User: The target is thiamine-monophosphate kinase (thiL) from Prochlorococcus marinus: MLKEENTQEILHDLGEQEILNRLRKYMDYGQIDDDTALIKSYKKELIINTDMLVEDVHFSEITTNPNHIGWKAVATNLSDLACSGLEEVIGITVGLSAPSSTPWSWVDGVYTGIKAALNKFGGKLLGGDCSNGKQKTLCITALGTKGPLNLHRSNARPGDYLITSGPHGLSRLGLSLLLSDPITKSINVPNLLKEHAIKAHQEPQPPIKALQTLLKCKPYAMPWNAAATDSSDGLLEAIESLCRSSNCTAVVDHKNLPKHADWPSGKQWNDWCLEGGEDFELVVSLPPNWAKAWLKAMPCTKAIGRMKEGPAKAMWSNGETIQKAMDTKFEHF

The starting binder is a nanobody, numbered sequentially along its chain: QLQLVESGGGLVQAGGSLRLSCTASGFQYDMGWFRQGPGKEREFVASISVAGGSTYYADSVKGRFTISRDNAKNTLYLQMNSLKSEDTAVYYCAAVRESSTMEPKVYNYWGKGTRVTVSS

The two are predicted to dock like this:
Amino acid sequence: MLKEENTQEILHDLGEQEILNRLRKYMDYGQIDDDTALIKSYKKELIINTDMLVEDVHFSEITTNPNHIGWKAVATNLSDLACSGLEEVIGITVGLSAPSSTPWSWVDGVYTGIKAALNKFGGKLLGGDCSNGKQKTLCITALGTKGPLNLHRSNARPGDYLITSGPHGLSRLGLSLLLSDPITKSINVPNLLKEHAIKAHQEPQPPIKALQTLLKCKPYAMPWNAAATDSSDGLLEAIESLCRSSNCTAVVDHKNLPKHADWPSGKQWNDWCLEGGEDFELVVSLPPNWAKAWLKAMPCTKAIGRMKEGPAKAMWSNGETIQKAMDTKFEHF
Amino acid sequence: QLQLVESGGGLVQAGGSLRLSCTASGFQYDMGWFRQGPGKEREFVASISVAGGSTYYADSVKGRFTISRDNAKNTLYLQMNSLKSEDTAVYYCAAVRESSTMEPKVYNYWGKGTRVTVSS
Repeated sequence: MLKEENTQEILHDLGEQEILNRLRKYMDYGQIDDDTALIKSYKKELIINTDMLVEDVHFSEITTNPNHIGWKAVATNLSDLACSGLEEVIGITVGLSAPSSTPWSWVDGVYTGIKAALNKFGGKLLGGDCSNGKQKTLCITALGTKGPLNLHRSNARPGDYLITSGPHGLSRLGLSLLLSDPITKSINVPNLLKEHAIKAHQEPQPPIKALQTLLKCKPYAMPWNAAATDSSDGLLEAIESLCRSSNCTAVVDHKNLPKHADWPSGKQWNDWCLEGGEDFELVVSLPPNWAKAWLKAMPCTKAIGRMKEGPAKAMWSNGETIQKAMDTKFEHF
Repeated sequence: QLQLVESGGGLVQAGGSLRLSCTASGFQYDMGWFRQGPGKEREFVASISVAGGSTYYADSVKGRFTISRDNAKNTLYLQMNSLKSEDTAVYYCAAVRESSTMEPKVYNYWGKGTRVTVSS
């Protein structure tokens, strides 16, 4: 009978106490022994977000490994906080549900990814819980302080510049490459673009630096208000959401679509740029002086169009309504 | 300022193995190994993401070299097996603040290098 730490240890054989004991290295000393985490009093508003990542819904073993899953779980939460004007990450709690047959190495990989993301973006692992379940699931609640920017989708005004914090479509391309989708084989994708696309899918970057630069670029006399949303559901959806919430028309110029430098030409590639999803960038509507300052301060930003008076829709500069080419609407129920 | 210190270089016979280490003063970066052979441009060897989940290798080393990192010890490793004479080079540890790539120009921080000589 083989019995050795070189064989794959599973959660059933370890039991809850040993699992918690092994998780100590991801937390501050003594924190794992407490039922709650003490949060010091803040003079600032706090913001809180909860996201779930569910196996075969938000990730799969084909496209991600445990380190990716842990990183992505933190990054998606922090992207939501960033779009609400996050100043500092306080920390997170982690609810983990997995089958008893799950290897310890999987759990250890997830927490390695979580800790790496916290080390990069800020905050501490404050606590959490583990439970037996049939489907691997992470539930992360993230807590941070709110900064001075009042970011809201309804704050767009006619005359504003429409700006993205970074390129779009990379995560969607990364997914297709990881799945060996035939469409990615019909054209020669440069190796550098492949690397960036796969990384954007597996280890997304929340738009915290973009937010910080946006704050630093605010002209002194401007209000603290700006229109923003993230592009996790796709660039076109983000633009339309701004239009609906602000009762404005967005006029987008084809030439200014926020493409990676090596992005191929063609309808498919434009469709992925507009509708690909999971890009975790800011889509912002700003008065011209603020927009100009942000574009100058942060080279990855791009002005893609203007907000104008009119019906709540996205239009090309020639006046045609931008039509959905992909079925990108996702609903859990 | 991020400091990167390589170690583990030396003389080894063809077919042999060597393990390089790079100790970093901070470790919230994507990391990579590059090498520069005599009279050649610095070339990509391998990279690893900050979370440790994504690794990339140059075609010339794929299957023979393994990059890894230990974030608790702020240490990057390169395990080099089945060494060939063309692997002779100065090996550099590198870090990038934003995103790793095969292009050396995007790396922000570099070590001084460690020499690897593969004899036949």

How does it sit on the target?

Reply: Binder V50 and A51 rest against target W71, while binder S49, A51, G53 and S54 form hydrogen bonds across target N65, N67, H68, Q202 and E203. Binder D30 makes a salt bridge with target K199, near the like-charged E203. Binder Y56 lies against target E195, and binder Q28 and R97 meet target K120. All structures and outcomes here are computed, not measured, and real binding may differ.

User: Is Q28D/R97F in the binder harmful or helpful?

Reply: Harmful, the predictions suggest, so the start remains the parent. Binder residue 28 moves from target K120 to N119. F97 keeps the backbone hydrogen bond to target K120 and adds packing there. Binder T101 and M102 gain contacts, but A51 loses target W71. Neither mutation can be blamed alone.

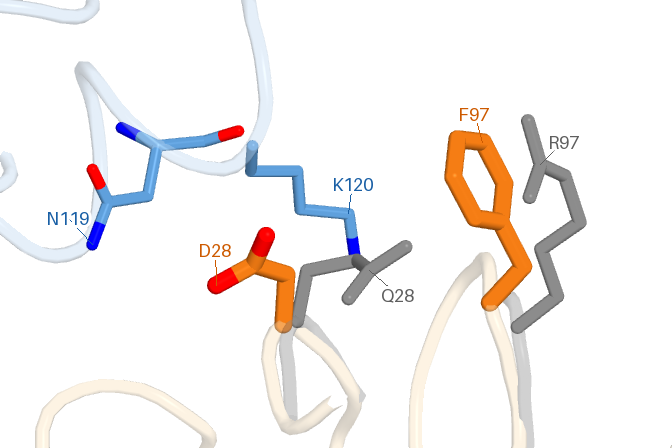
Q28D/R97F beside target N119 and K120, with old side chains gray, new ones orange and target residues blue. The close-ups each come from a single predicted structure, whose polar contacts are dashed; the discussion ignores those that don't recur across predictions.

User: Can E98W be regarded as beneficial for engaging the target?

Reply: No, it is predicted to be highly detrimental. Binder E98 only grazes target K120 and K209, yet the mutant cannot be placed reliably. A negative charge may suit these lysines better than a bulky ring does.

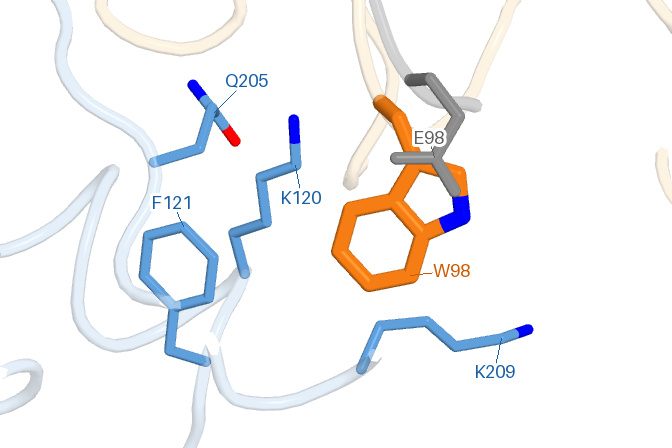
E98W with target K120, F121, Q205 and K209.

User: Explain what R97W/V106E does to binding.

Reply: It enhances predicted binding, and this mutant becomes the parent. W97 retains the backbone hydrogen bond to target K120 and now lies against that lysine, whose long hydrocarbon stem suits an aromatic ring. V106 has no lasting contact, whereas E106 touches target L192 and hydrogen-bonds to H196. Binder T101 also reaches L192. Either mutation, or both, could account for the gain.

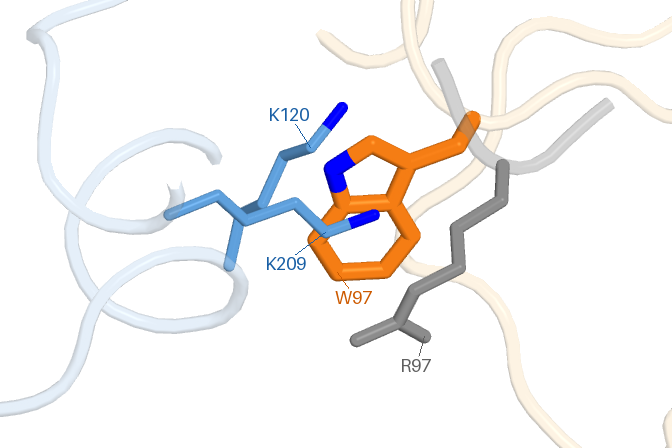
R97W with target K120 and K209.

User: Does A51Y hurt or help?

Reply: It is expected to hurt badly. In the parent, A51 sits against target W71, its backbone bonded to target N67. With tyrosine, no dependable pose emerges, probably because the ring is too large for the space.

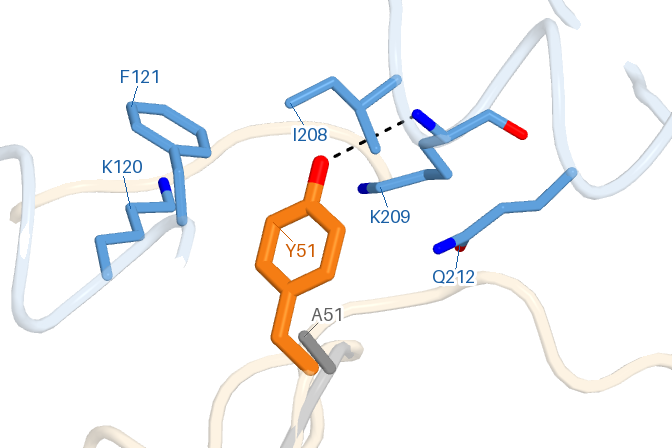
A51Y with target K120, F121, I208, K209 and Q212, the old binder laid onto the new pose.

User: Would G53N count as beneficial?

Reply: No, it is computed to be far worse than the parent. The backbone of G53 hydrogen-bonds to target N65, and asparagine leaves the binder's placement uncertain. This loop may need the tight fit or unusual backbone angles that glycine allows.

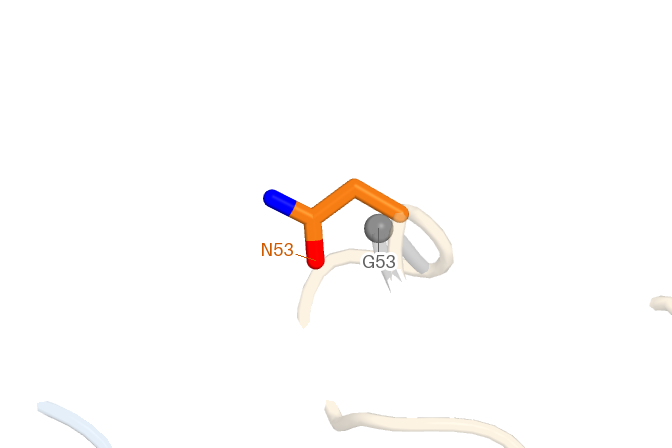
G53N, the old binder overlaid on the new pose, with no target residue near enough to draw.

User: What does A51V do to binding?

Reply: It slightly impairs predicted binding, so the parent stays. Valine keeps alanine's contacts and adds packing against target N67, H68 and E203. Binder S54 gains a bond to E203, and binder Y56 and S100 reach target K199. However, the bonds from G53 to target N65 and from S54 to target Q202 disappear, which may offset those gains.

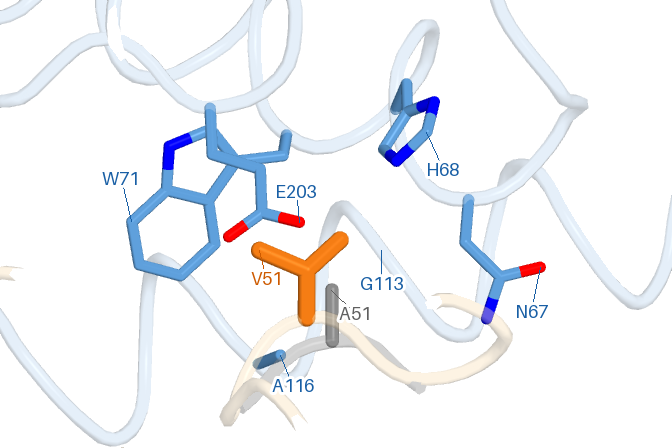
A51V among target N67, H68, W71, G113, A116 and E203.

User: Is D30N harmful or helpful?

Reply: Very harmful, by prediction. Asparagine is about the size of aspartate but lacks the charge for the salt bridge to target K199, and the mutant finds no convincing pose. That pairing appears to outweigh any repulsion from target E203.

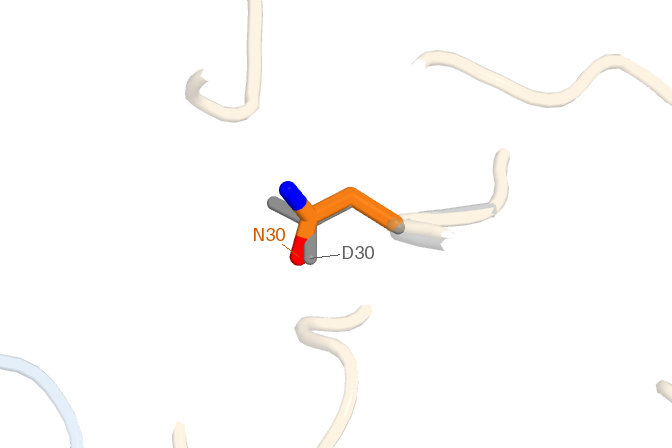
D30N, the old binder superimposed on the new pose, with no target residue within drawing range.

User: Can A51T be considered beneficial?

Reply: Yes, it is predicted to be beneficial, and it joins R97W/V106E in the parent. Threonine preserves the backbone bond to target N67 and the contact with W71, adds packing against target N67, G113 and E203, and hydrogen-bonds to E203. Since valine is similar in shape and slightly unfavorable, the hydroxyl is the likely advantage.

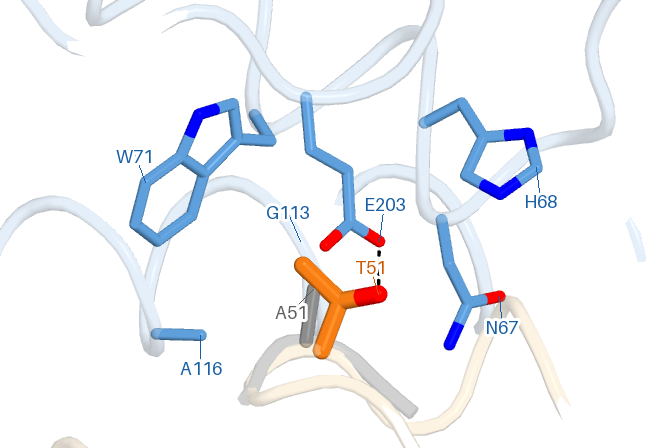
A51T among target N67, H68, W71, G113, A116 and E203.

User: Explain how V50A affects binding.

Reply: It greatly weakens modelled binding. V50 presses against target W71, whereas alanine only brushes target W71, A116 and E203. Other contacts rearrange, with binder T51 trading its packing against target N67 for A116. The target's tryptophan seems to need more hydrophobic cover than a methyl group provides.

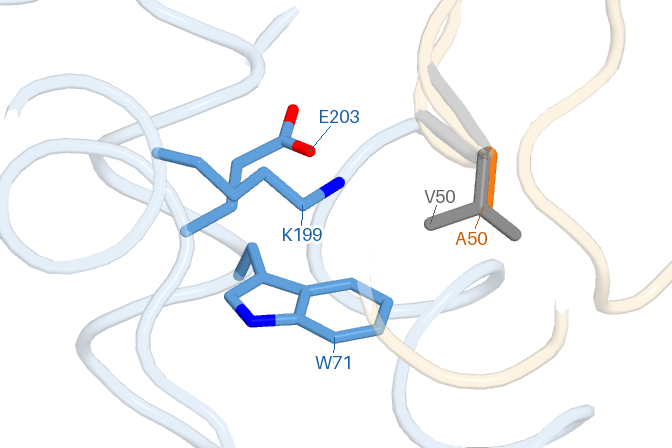
V50A with target W71, K199 and E203.

User: Is M102A a help or a hindrance?

Reply: Apparently neither: predicted binding is about the same, and the parent keeps methionine. The backbone hydrogen bond to target E195 survives, and binder W97 picks up a contact with target K209. The methionine side chain seems to contribute little.

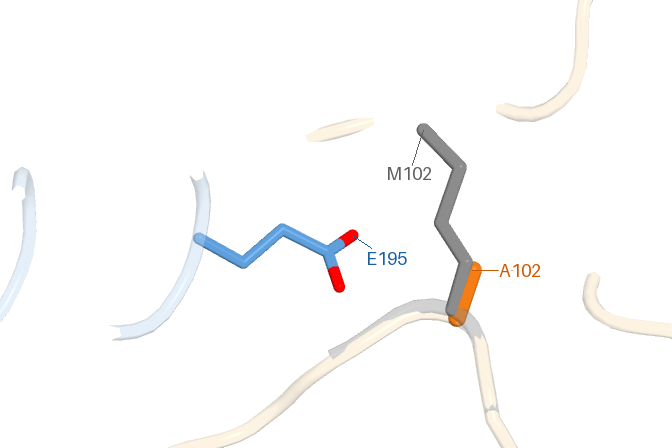
M102A beside target E195.

User: Does G53L benefit engagement of the target?

Reply: No, it is expected to be strongly detrimental. Glycine's backbone bond to target N65 gives way to leucine packing against target N67 and H68, and the binder shifts. Binder S54 and Y56 find new contacts, but T51 loses its hold on N67. Together with G53N, this suggests that the position tolerates a sizeable side chain poorly, whether polar or hydrophobic.

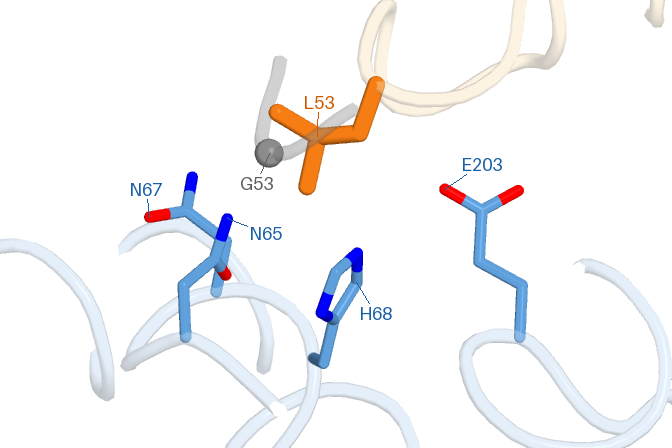
G53L with target N65, N67, H68 and E203.

User: Describe the effect of S54A on binding.

Reply: It severely impairs predicted binding. S54 hydrogen-bonds to target H68 in the parent, and with alanine the binder has no well-defined position. The mutation removes only a hydroxyl, so that group probably helps anchor the loop.

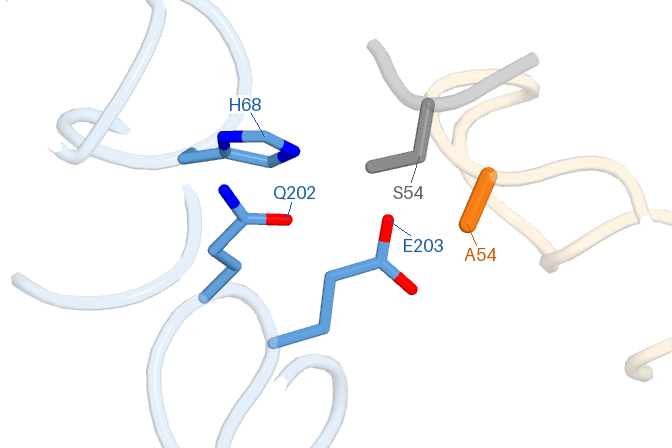
S54A with target H68, Q202 and E203.

User: Is M102S harmful or helpful?

Reply: Helpful, according to the predictions, and it is carried into the parent. Serine keeps the backbone bond to target E195 and adds a side-chain hydrogen bond to it, while binder E98 gains a salt bridge with target K209. Because alanine here changes little, the benefit more likely comes from the hydroxyl than from shedding bulk.

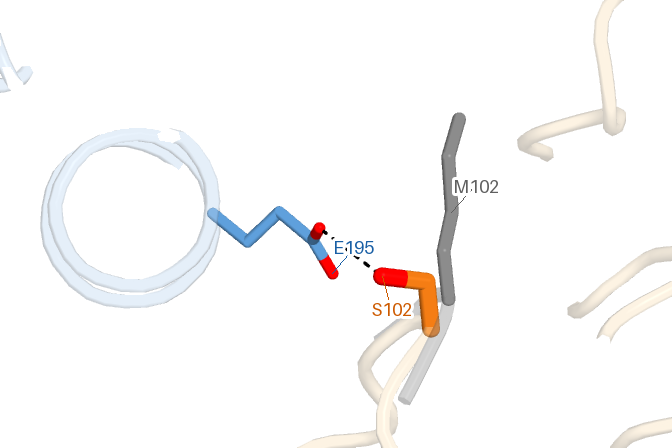
M102S beside target E195.

User: Can E98H be regarded as beneficial?

Reply: No, its computed binding is far worse. Histidine cannot replace the salt bridge from E98 to target K209, and the pose becomes unreliable. As with E98W, losing the negative charge is a plausible cause.

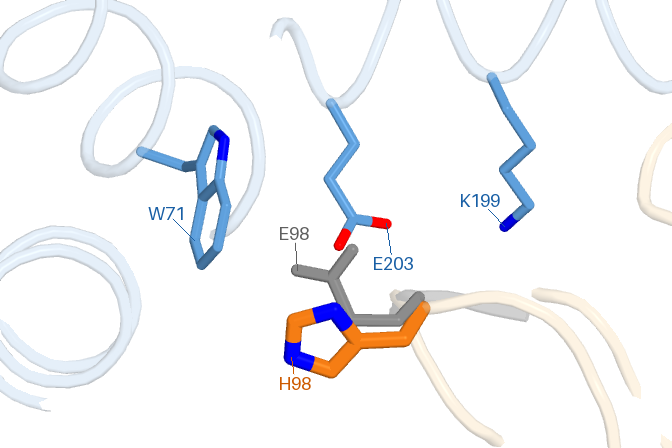
E98H with target W71, K199 and E203, the old binder laid onto the new pose.

User: Which design comes out best overall?

Reply: The A51T/R97W/M102S/V106E mutant, which has a confidently modelled interface and is predicted to bind far better than the start: QLQLVESGGGLVQAGGSLRLSCTASGFQYDMGWFRQGPGKEREFVASISVTGGSTYYADSVKGRFTISRDNAKNTLYLQMNSLKSEDTAVYYCAAVWESSTSEPKEYNYWGKGTRVTVSS

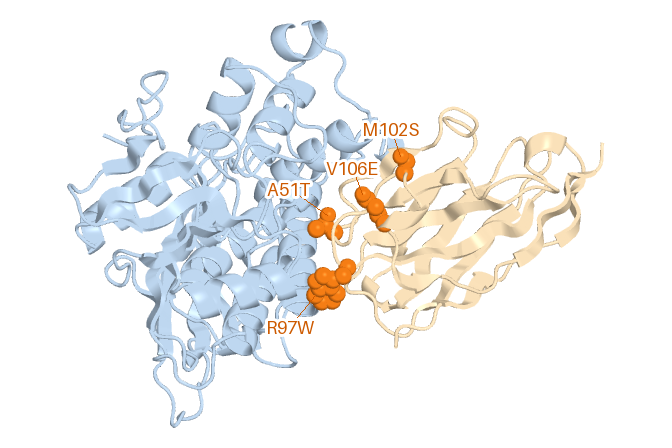
The whole final complex, target pale blue and binder pale orange, with side chains that differ from the start as orange spheres.

User: What does this target want from a binder?

Reply: The predictions favor a closely fitted loop against the target helix bearing N67, H68 and W71. On the binder, that means valine at 50 to cover W71, threonine at 51 to bond with target E203, glycine at 53, and serine at 54 to bond with target H68 and Q202.

They also favor acidic side chains at binder 30 and 98, facing target K199 and K209, and a small hydroxyl-bearing residue at 102 for target E195. Tryptophan at 97 against target K120 and glutamate at 106 near target H196 are favored as a pair, with their separate contributions unknown.

They disfavor removing the charge at binder 30 or 98, trimming 50 or 54 to alanine, putting a large ring at 51, or adding bulk at 53. Extra packing alone is no guarantee: at 51, the predicted gain comes with a side chain that both fits and offers a hydrogen bond.